Mutating a nanobody against a Hint domain

The surface this binder covers is a patch of short strands and connecting loops on a Hedgehog/Intein (Hint) domain-containing protein from Paracoccaceae. Much of the patch is nonpolar, with charged side chains among and around the nonpolar ones. The binder is a nanobody (VHH) of 113 residues. All structures here are computed, and so is every verdict on whether a mutation strengthens, weakens or preserves binding; nothing is measured.

Target sequence: MVTIQLHILGQEIRAMFAHTITLAPPLRRPRARKPDALQGFARDTRIATITGPRPIERIMAGDLVLDTKGQIVELRGIRKATAAIGDLVQLRAGSDEMRPERDLTVGAGQKLGLRDWRSDLIFGKPCLIASRNMVDGQSVRSISATGLLYQLIFDTDVVIVANGLAALVKQSAH

Starting nanobody: DVQLVESGGGLVQPGGSLRLSCAASESIRSFFYMAWYRQGPGEQRELVAVITIGGSTNYADSVKGRFTISRDNAKNMVYLLMSNLRPEDTAVYYCNRDAMDPWGQGTQVTVSS

Backbone model:
């Protein structure tokens, strides 16, 4: 019986979705760079800080955020962005390793990671997947609405804990 | 929901040792990390030691070589062995997971000069 093999493949379905979607390349301009899909978190997202979890709308520059290894990283600032329809993904709370501890709404380009001791043991870091590649129409859904996203600014890329999931905060060159 | 109970604090002379214990009500394998923080009088809470879900450790510079964090997954316990204690180590020590609520009452460590 190949149940173990199917379970592993189920955890890797993001690659299958990526390949299935790309049958026809979009119209492209040679000089334009495609912007990355939007990252960021909706209000009421709980960010791990040295003083405990804080709603993202209540943290500010100078606050001390904790990464997935408990290291202190100083927040330099917060940028707000409006997500267009199709740019939002919601993950419903749940007790398994793929679900956050609280409902989480993020930009479709937001990379998230599971609480997975195997990844930490082998690679020293979480395995990260863009939220759009996690959509299953059940516990992870694309949201047909606009919304405000908070984007955290650090000196470097940081993997934080947001609603109990690992979340990569990438810093743009700009 | 998760309960964390610190113990093992007390009054100790400089150069002494203490072992702090943290009992968790749920499996500590479920968290990205377990950590010890401390807060001295009039100070902000600071990270002391961390042990990740995979077993890697890290320490604040002020305690490296003197403190050791460890975990016992079977007992849902985390420990902080503190050696060669100094007066500046005086603080309330807190055990926490992933910096999420709830934070416990902590355990007082007092190093007399």
């Amino acid at each position: 019986m190949v149940t173990i093999q199917l379970h592993i493949l189920g955890q890797e379905i993001r690659a299958m979705f990526a390949h299935t979607i790309t049958l026809a390349p979009p119209l492209r301009r040679p000089r334009a760079r495609k912007p990355d899909a939007l990252q960021g978190f909706a209000r009421d997202t709980r960010i791990a800080t040295i003083t405990g979890p804080r709603p993202i709308e209540r943290i500010m520059a100078g606050d001390l955020v904790l990464d997935t290894k408990g290291q202190i990283v100083e927040l330099r600032g917060i940028r707000k962005a409006t997500a267009a329809i199709g740019d939002l993904v919601q993950l419903r709370a749940g007790s398994d390793e793929m679900r956050p501890e609280r409902d989480l709404t993020v930009g479709a380009g937001q990379k998230l990671g599971l609480r997975d001791w195997r990844s930490d043991l082998i690679f020293g870091k979480p395995c990260l997947i863009a939220s759009r590649n996690m959509v299953d129409g059940q516990s992870v859904r694309s949201i047909s609405a606009t919304g405000l996203l908070y984007q955290l600014i650090f000196d470097t890329d940081v993997v934080i804990v947001a609603n109990g999931l690992a979340a990569l905060v990438k810093q743009s060159a700009h | 929901d998760v309960q964390l109970v610190e113990s093992g604090g007390g009054l100790v002379q400089p150069g002494g040792s203490l072992r702090l214990s943290c009992a968790a009500s749920e499996s500590i394998r479920s968290f990205f990390y377990m950590a010890w923080y401390r807060q001295g009088p009039g100070e902000q809470r600071e990270l002391v030691a961390v042990i990740t879900i995979g077993g890697s450790t890290n320490y604040a510079d002020s305690v490296k070589g003197r403190f050791t964090i460890s975990r016992d997954n079977a007992k849902n316990m985390v420990y902080l062995l503190m050696s060669n204690l100094r007066p500046e180590d005086t603080a309330v020590y807190y055990c926490n997971r992933d910096a999420m609520d709830p934070w416990g009452q902590g355990t007082q460590v007092t190093v007399s000069s």

Numbering runs sequentially along each chain and follows no antibody scheme. Target residues are labelled as such, and all others belong to the nanobody. In the starting model, CDR1 meets target T68 and its surroundings, CDR2 reaches target K69, W117 and D120, and CDR3 lies by target A48, P53 and E101. The framework adds contacts around target I50. Each mutant is made from, and compared with, the best design so far, called the working design.

1. Y33->E, when placed in the starting design, shifts predicted binding very unfavorably. Y33, in CDR1, rests against target T68, K69 and G70, whereas the mutant cannot be placed on the target with confidence. Glutamate replaces a broad ring with a charge that is costly to take out of water, and the nearby target K69 apparently does not compensate. The mutation is dropped.

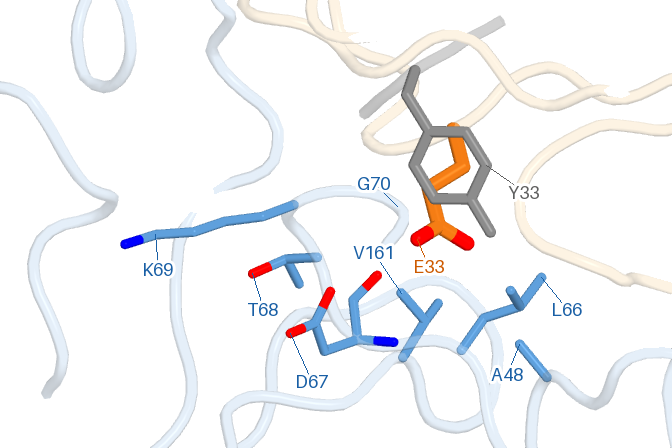
Y33->E near target T68, K69 and G70, with the old side chain in gray, the new one in orange and target residues in blue. Only one of the repeated predictions is pictured each time, with dashes for its possible hydrogen bonds; the text goes by what most predictions agree on, which may be fewer bonds.

2. If S56->N is made, binding to the target is predicted to be better. Neither side chain at this CDR2 position holds a lasting contact with the target, but the interface shifts elsewhere. In the framework, Y37 gains a hydrogen bond to the backbone of target T49, and L47 forms a backbone-to-backbone hydrogen bond with target I50. Y33 trades target K69 for target L66, which Y37 releases, and T52 loses its hydrogen bond to target D120. Any benefit seems indirect, perhaps a better seating of the framework. This mutant becomes the working design.

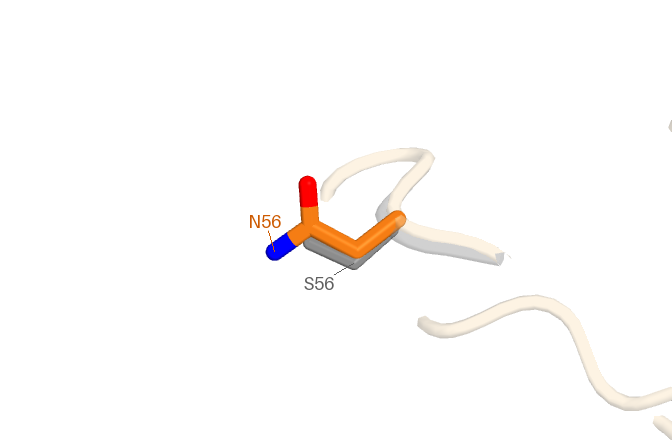
S56->N, with the earlier binder superimposed on the new pose and no target residue near enough to draw.

3. Introducing F32->H and Y33->P into the binder sharply lowers its predicted affinity. In the working design, F32 of CDR1 sits among target T68, R115, V161, L165 and A166, while Y33 touches target L66 and T68. The mutant has no reliable docked structure. Histidine brings polarity to a largely nonpolar site, and proline removes a ring and restricts the backbone. Either could be responsible, and neither is kept.

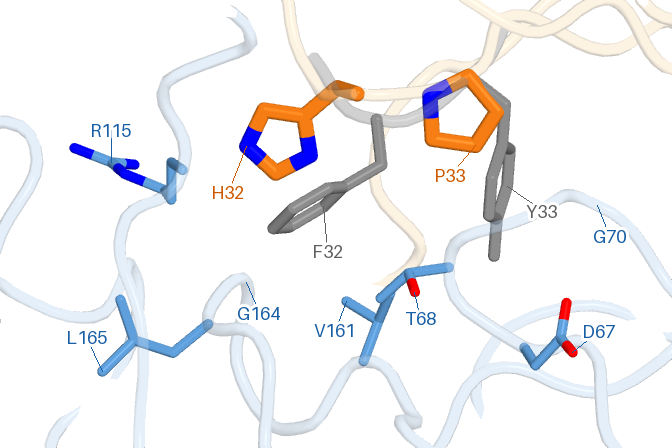
F32->H and Y33->P, superimposed on the earlier pose, near target T68, R115, V161 and L165.

4. With R29->A, F32->Q and A99->L in place, the binder is predicted to fall far short of the working design. The mutations alter three contact points: R29 of CDR1 on target W117, F32 in its site by target V161, and A99 of CDR3 on target A48. No trustworthy complex emerges. Glutamine is probably a poor substitute for a nonpolar ring, and leucine may crowd a space that suits alanine, but the effects cannot be separated. All three are discarded.

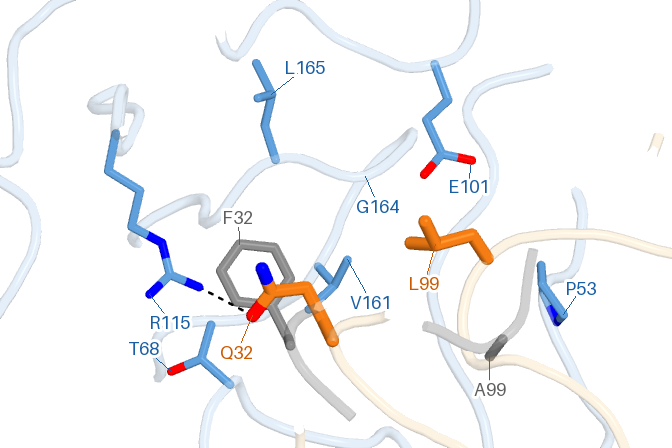
F32->Q and A99->L near target P53, T68, V161 and L165.

5. For R29->K with F32->S, predicted binding goes down steeply. The model no longer settles on a binding arrangement, so the new contacts are unknown. Lysine keeps the charge and much of the length of the arginine beside target W117, while serine removes the entire ring from the site around target V161, L165 and A166. Position 32 is therefore the likelier cause, although it is not tested alone. The working design stands.

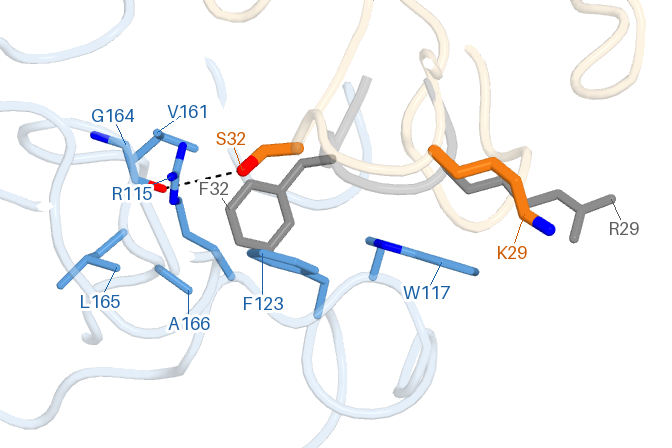
R29->K and F32->S near target R115, W117, V161 and L165.

6. Modeling suggests that, upon T52->L and N58->L, the binder loses much of its affinity. Both positions are in CDR2, where T52 leans on target K69 and N58 hydrogen-bonds to the backbone of target G70. The mutant's placement is uncertain. Leucine's side chain cannot form that bond, and this polar loop of the target may have little use for added hydrocarbon. The pair is set aside.

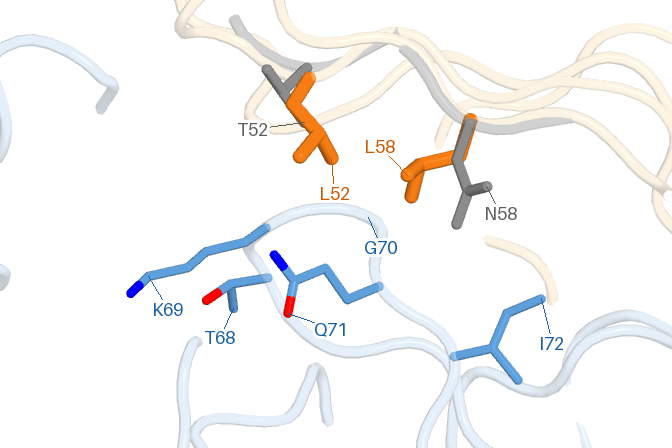
T52->L and N58->L, superimposed on the earlier pose, beside target K69, G70 and Q71.

7. Y33->S, T52->R and I53->L, when placed in the working design, shift computed binding strongly for the worse. The original residues touch target L66 and T68 (Y33), target K69 (T52) and target W117 (I53), and the mutant yields no dependable model of the complex. Serine gives up the ring at 33, and arginine brings a positive charge toward a target lysine. Both are plausible liabilities, while the change at 53 is chemically mild. This mutant is not carried forward.

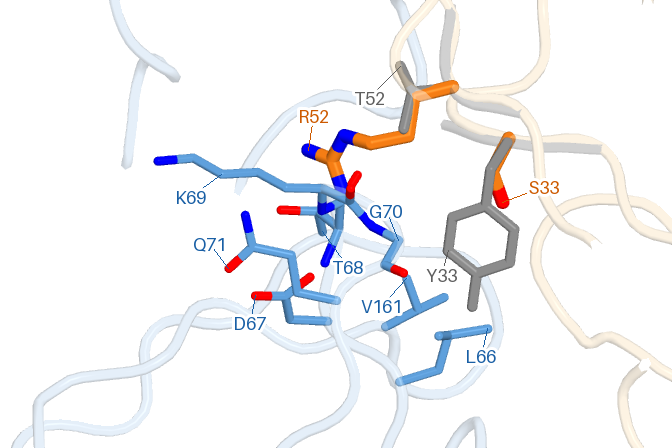
Y33->S and T52->R, superimposed on the earlier pose, near target L66, T68 and K69.

8. If F31->Y and M100->L are made, binding is expected to be poorer. F31, in CDR1, only grazes target R115, and tyrosine makes a similarly faint contact with target E101. In CDR3, M100 lies against target N163 and G164, whereas leucine keeps N163 and exchanges G164 for target E101. Y33 also loses target T68. The unbranched, flexible methionine may follow this loop better than leucine does, though the tyrosine could share the blame. Neither is retained.

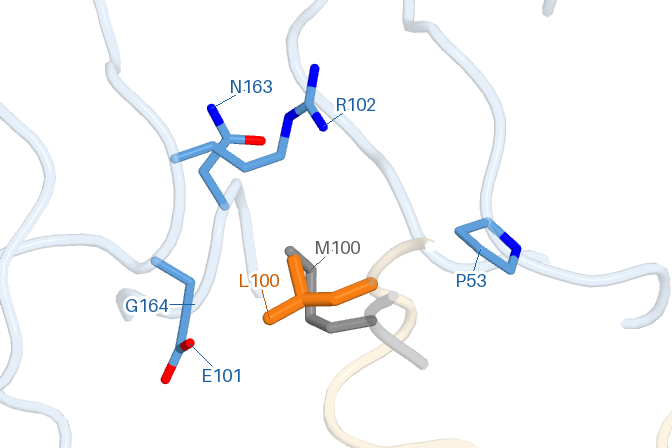
M100->L near target E101, N163 and G164.

9. Introducing R29->S, S30->N and G54->D raises the binder's predicted affinity. Position 29 gives up target W117 and now just brushes target R118. Position 30 loses its faint contacts with target R115 and W117, and position 54, in CDR2, makes no persistent contact before or after. Y33 moves from target T68 to target V161. These contacts do not readily explain the gain. Removing a positive charge and adding a negative one may suit a region bearing target R115 and R118, but no single mutation can be credited. All three enter the working design.

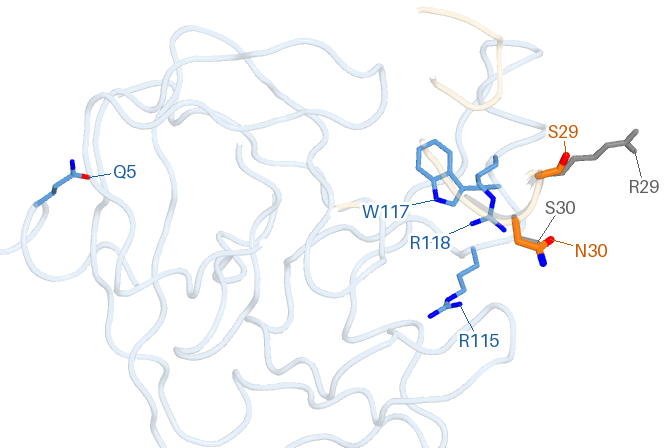
R29->S and S30->N near target R115, W117 and R118.

10. With F31->Q in place, the binder is predicted to underperform the working design by a wide margin. F31 has no regular target contact at this stage, and glutamine only skims target E101. Y33, however, loses target V161. Direct contacts hardly account for so large an effect, and the phenylalanine may instead support the shape of CDR1. F31 stays.

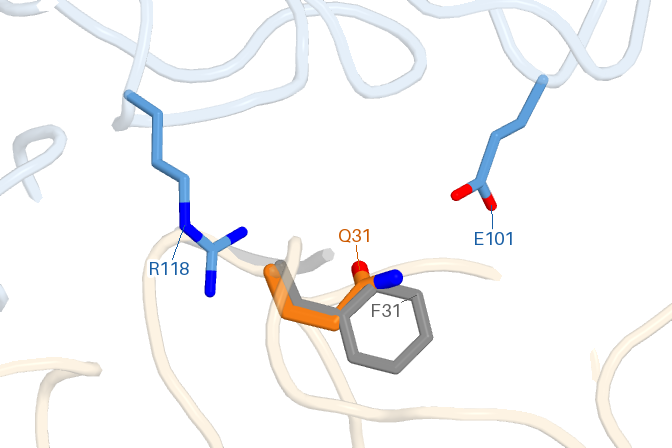
F31->Q with target E101 and R118.

11. For D98->E, computed binding drops a long way. This CDR3 aspartate already lies close to the like charge of target E101. Glutamate keeps that unfavorable pairing and extends to target V161, which Y33 no longer touches. Y37 loses both its hydrogen bond to target T49 and its contact with target T51, although A99 picks up target P53. One extra methylene seems enough to push a charge against a nonpolar spot and disturb the framework's seating. D98 is kept.

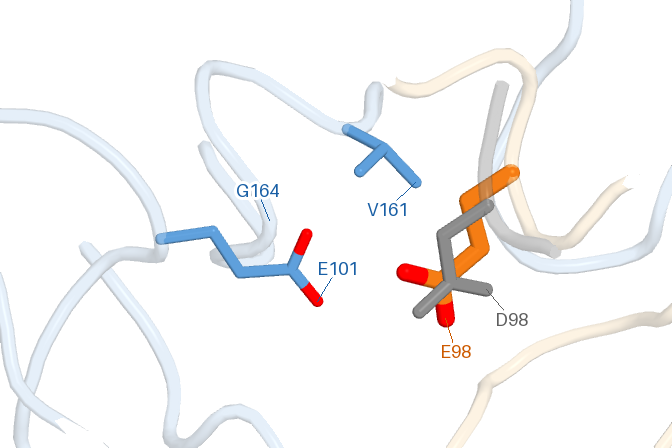
D98->E near target E101, V161 and G164.

12. Modeling suggests that, upon F32->W and N58->S, the binder suffers a large loss of affinity. Like phenylalanine, tryptophan contacts target T68, W117, V161 and A166, but it exchanges target L165 for target R115. Serine preserves the hydrogen bond from position 58 to the backbone of target G70, while V50 loses its contact with that glycine. The larger ring may fit the site less well, yet the contact changes are modest and the serine cannot be excluded as a cause. Both are dropped.

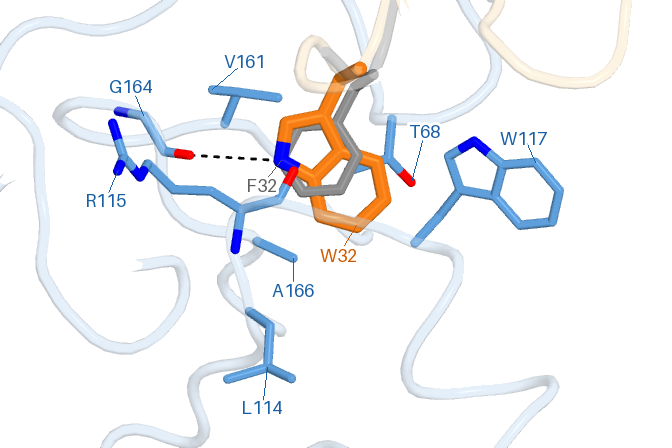
F32->W among target T68, R115, W117, V161 and A166.

13. Y33->F and I53->L, when placed in the working design, shift predicted binding very favorably. F33 keeps target L66 and lets go of target V161. Where I53 only grazed target R118, L53 rests on target W117. M100 also gains contacts with target R46, I47 and A48. Removing the tyrosine hydroxyl plausibly suits a nonpolar neighbor, and leucine's shape may meet the target tryptophan better, though their shares are unknown. I53->L is also present in mutant 7, which suggests that the trouble there lies with its companions. Both mutations join the working design.

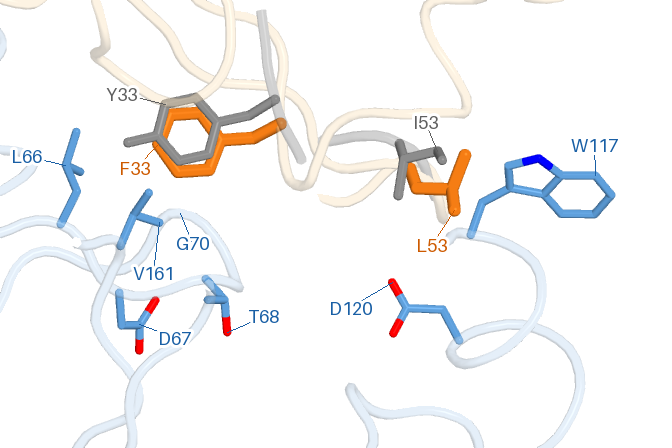
Y33->F and I53->L near target L66, W117 and V161.

14. If T57->S is made, binding is predicted to be comparable. Neither residue at this CDR2 position engages the target consistently, so removing a methyl group while keeping the hydroxyl probably matters little. With no clear advantage to the change, T57 remains.

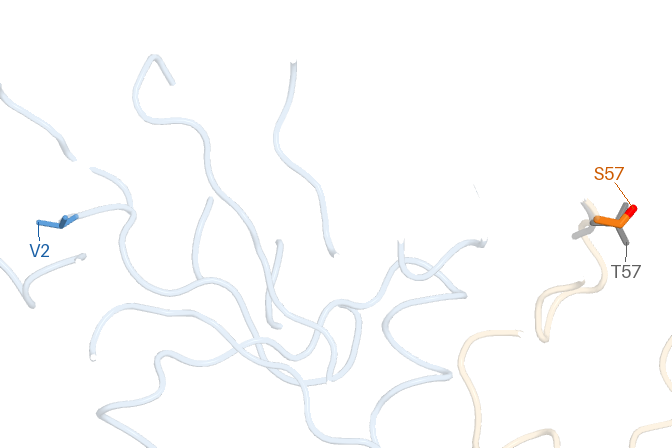
T57->S with target V2.

15. Introducing A99->E greatly lowers the binder's computed affinity. A99 sits against target A48, and the mutant cannot be docked convincingly. Glutamate probably asks too much of a small nonpolar contact, and it adds negative charge to a loop already near target E101. The alanine is retained.

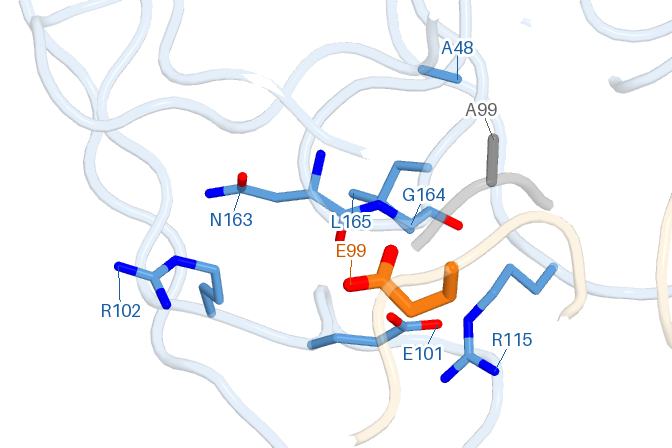
A99->E, superimposed on the earlier pose, near target A48, E101 and R115.

16. With F33->S, R97->Y and A99->V in place, the binder is expected to bind far more weakly than the working design. F33 covers target L66, and A99 meets target A48. R97, in CDR3, forms a salt bridge with target E101, despite lying near the like charge of target R115. The mutant's position on the target is unresolved. Losing the ring, losing the salt bridge and adding bulk at 99 could each contribute. None is adopted.

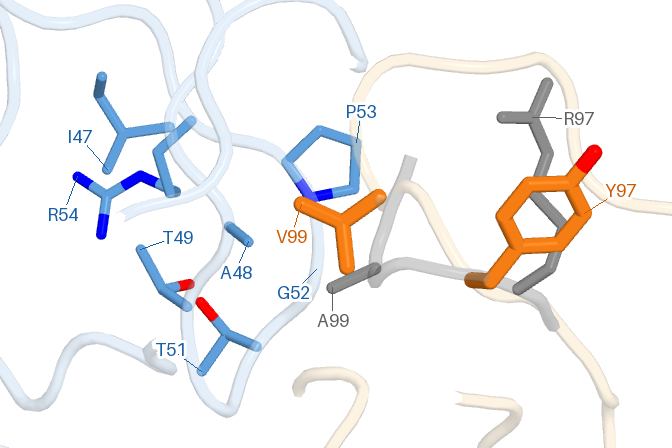
R97->Y and A99->V, superimposed on the earlier pose, near target A48, T49 and P53.

17. For D54->S, A99->S and M100->E, predicted binding falls sharply. D54 has no lasting target contact, but A99 touches target A48, and M100 spans target R46, I47, A48, V161, N163 and G164. No credible complex is obtained for the mutant. Making both CDR3 residues polar probably spoils this close packing, even with target R46 available as a partner for glutamate. The working design is unchanged.

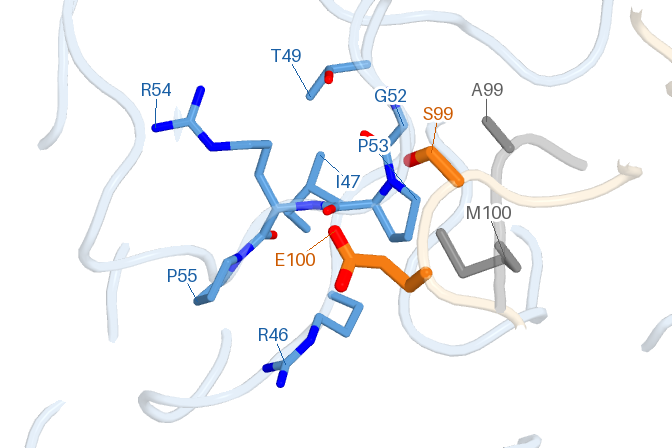
A99->S and M100->E, superimposed on the earlier pose, near target R46, I47 and P53.

The best design overall is mutant 13, which carries R29->S, S30->N, Y33->F, I53->L, G54->D and S56->N. Its interface is modelled with confidence, and it is predicted to bind far better than the starting nanobody.

Final sequence: DVQLVESGGGLVQPGGSLRLSCAASESISNFFFMAWYRQGPGEQRELVAVITLDGNTNYADSVKGRFTISRDNAKNMVYLLMSNLRPEDTAVYYCNRDAMDPWGQGTQVTVSS

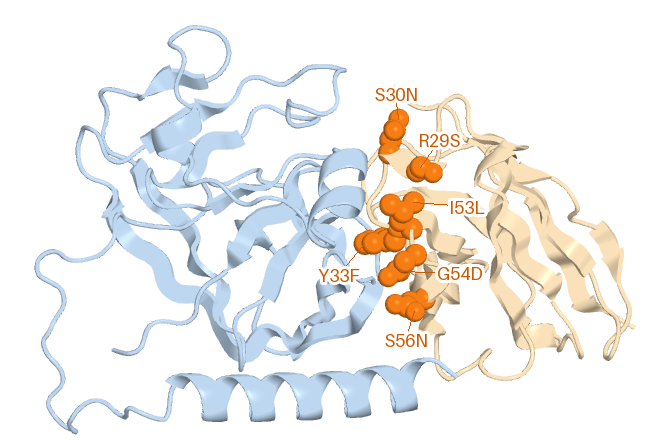
The whole final complex, with the target in pale blue, the binder in pale orange and the side chains that differ from the start as orange spheres.

For this target, the predictions favor a nonpolar center of well-fitted side chains. Phenylalanine at 32 occupies the site formed by target T68, R115, V161, L165 and A166, and every mutant that replaces it fares much worse, though always with other mutations present. Position 33 favors an aromatic ring over target L66, with the best result coming from phenylalanine there together with leucine at 53 against target W117. In CDR3, the models prefer a small alanine at 99 against target A48 and a flexible methionine at 100 beside it.

Around this center, the favored design keeps its polar contacts: R97 pairs with target E101, N58 bonds to the backbone of target G70, and framework Y37 and L47 bond to the backbone of target T49 and I50. T52 stays small beside target K69, and framework W103 covers target G52 and P53. Peripheral positions 29, 30, 54 and 56 accept polar residues, but little contact does not guarantee freedom to mutate, as F31 shows. The predictions argue most directly against glutamate at 33 or 99, lengthening the acidic side chain at 98 and glutamine at 31. Less directly, they argue against resizing the ring at 32, adding bulk at 52 or 99, and putting a charge at 100.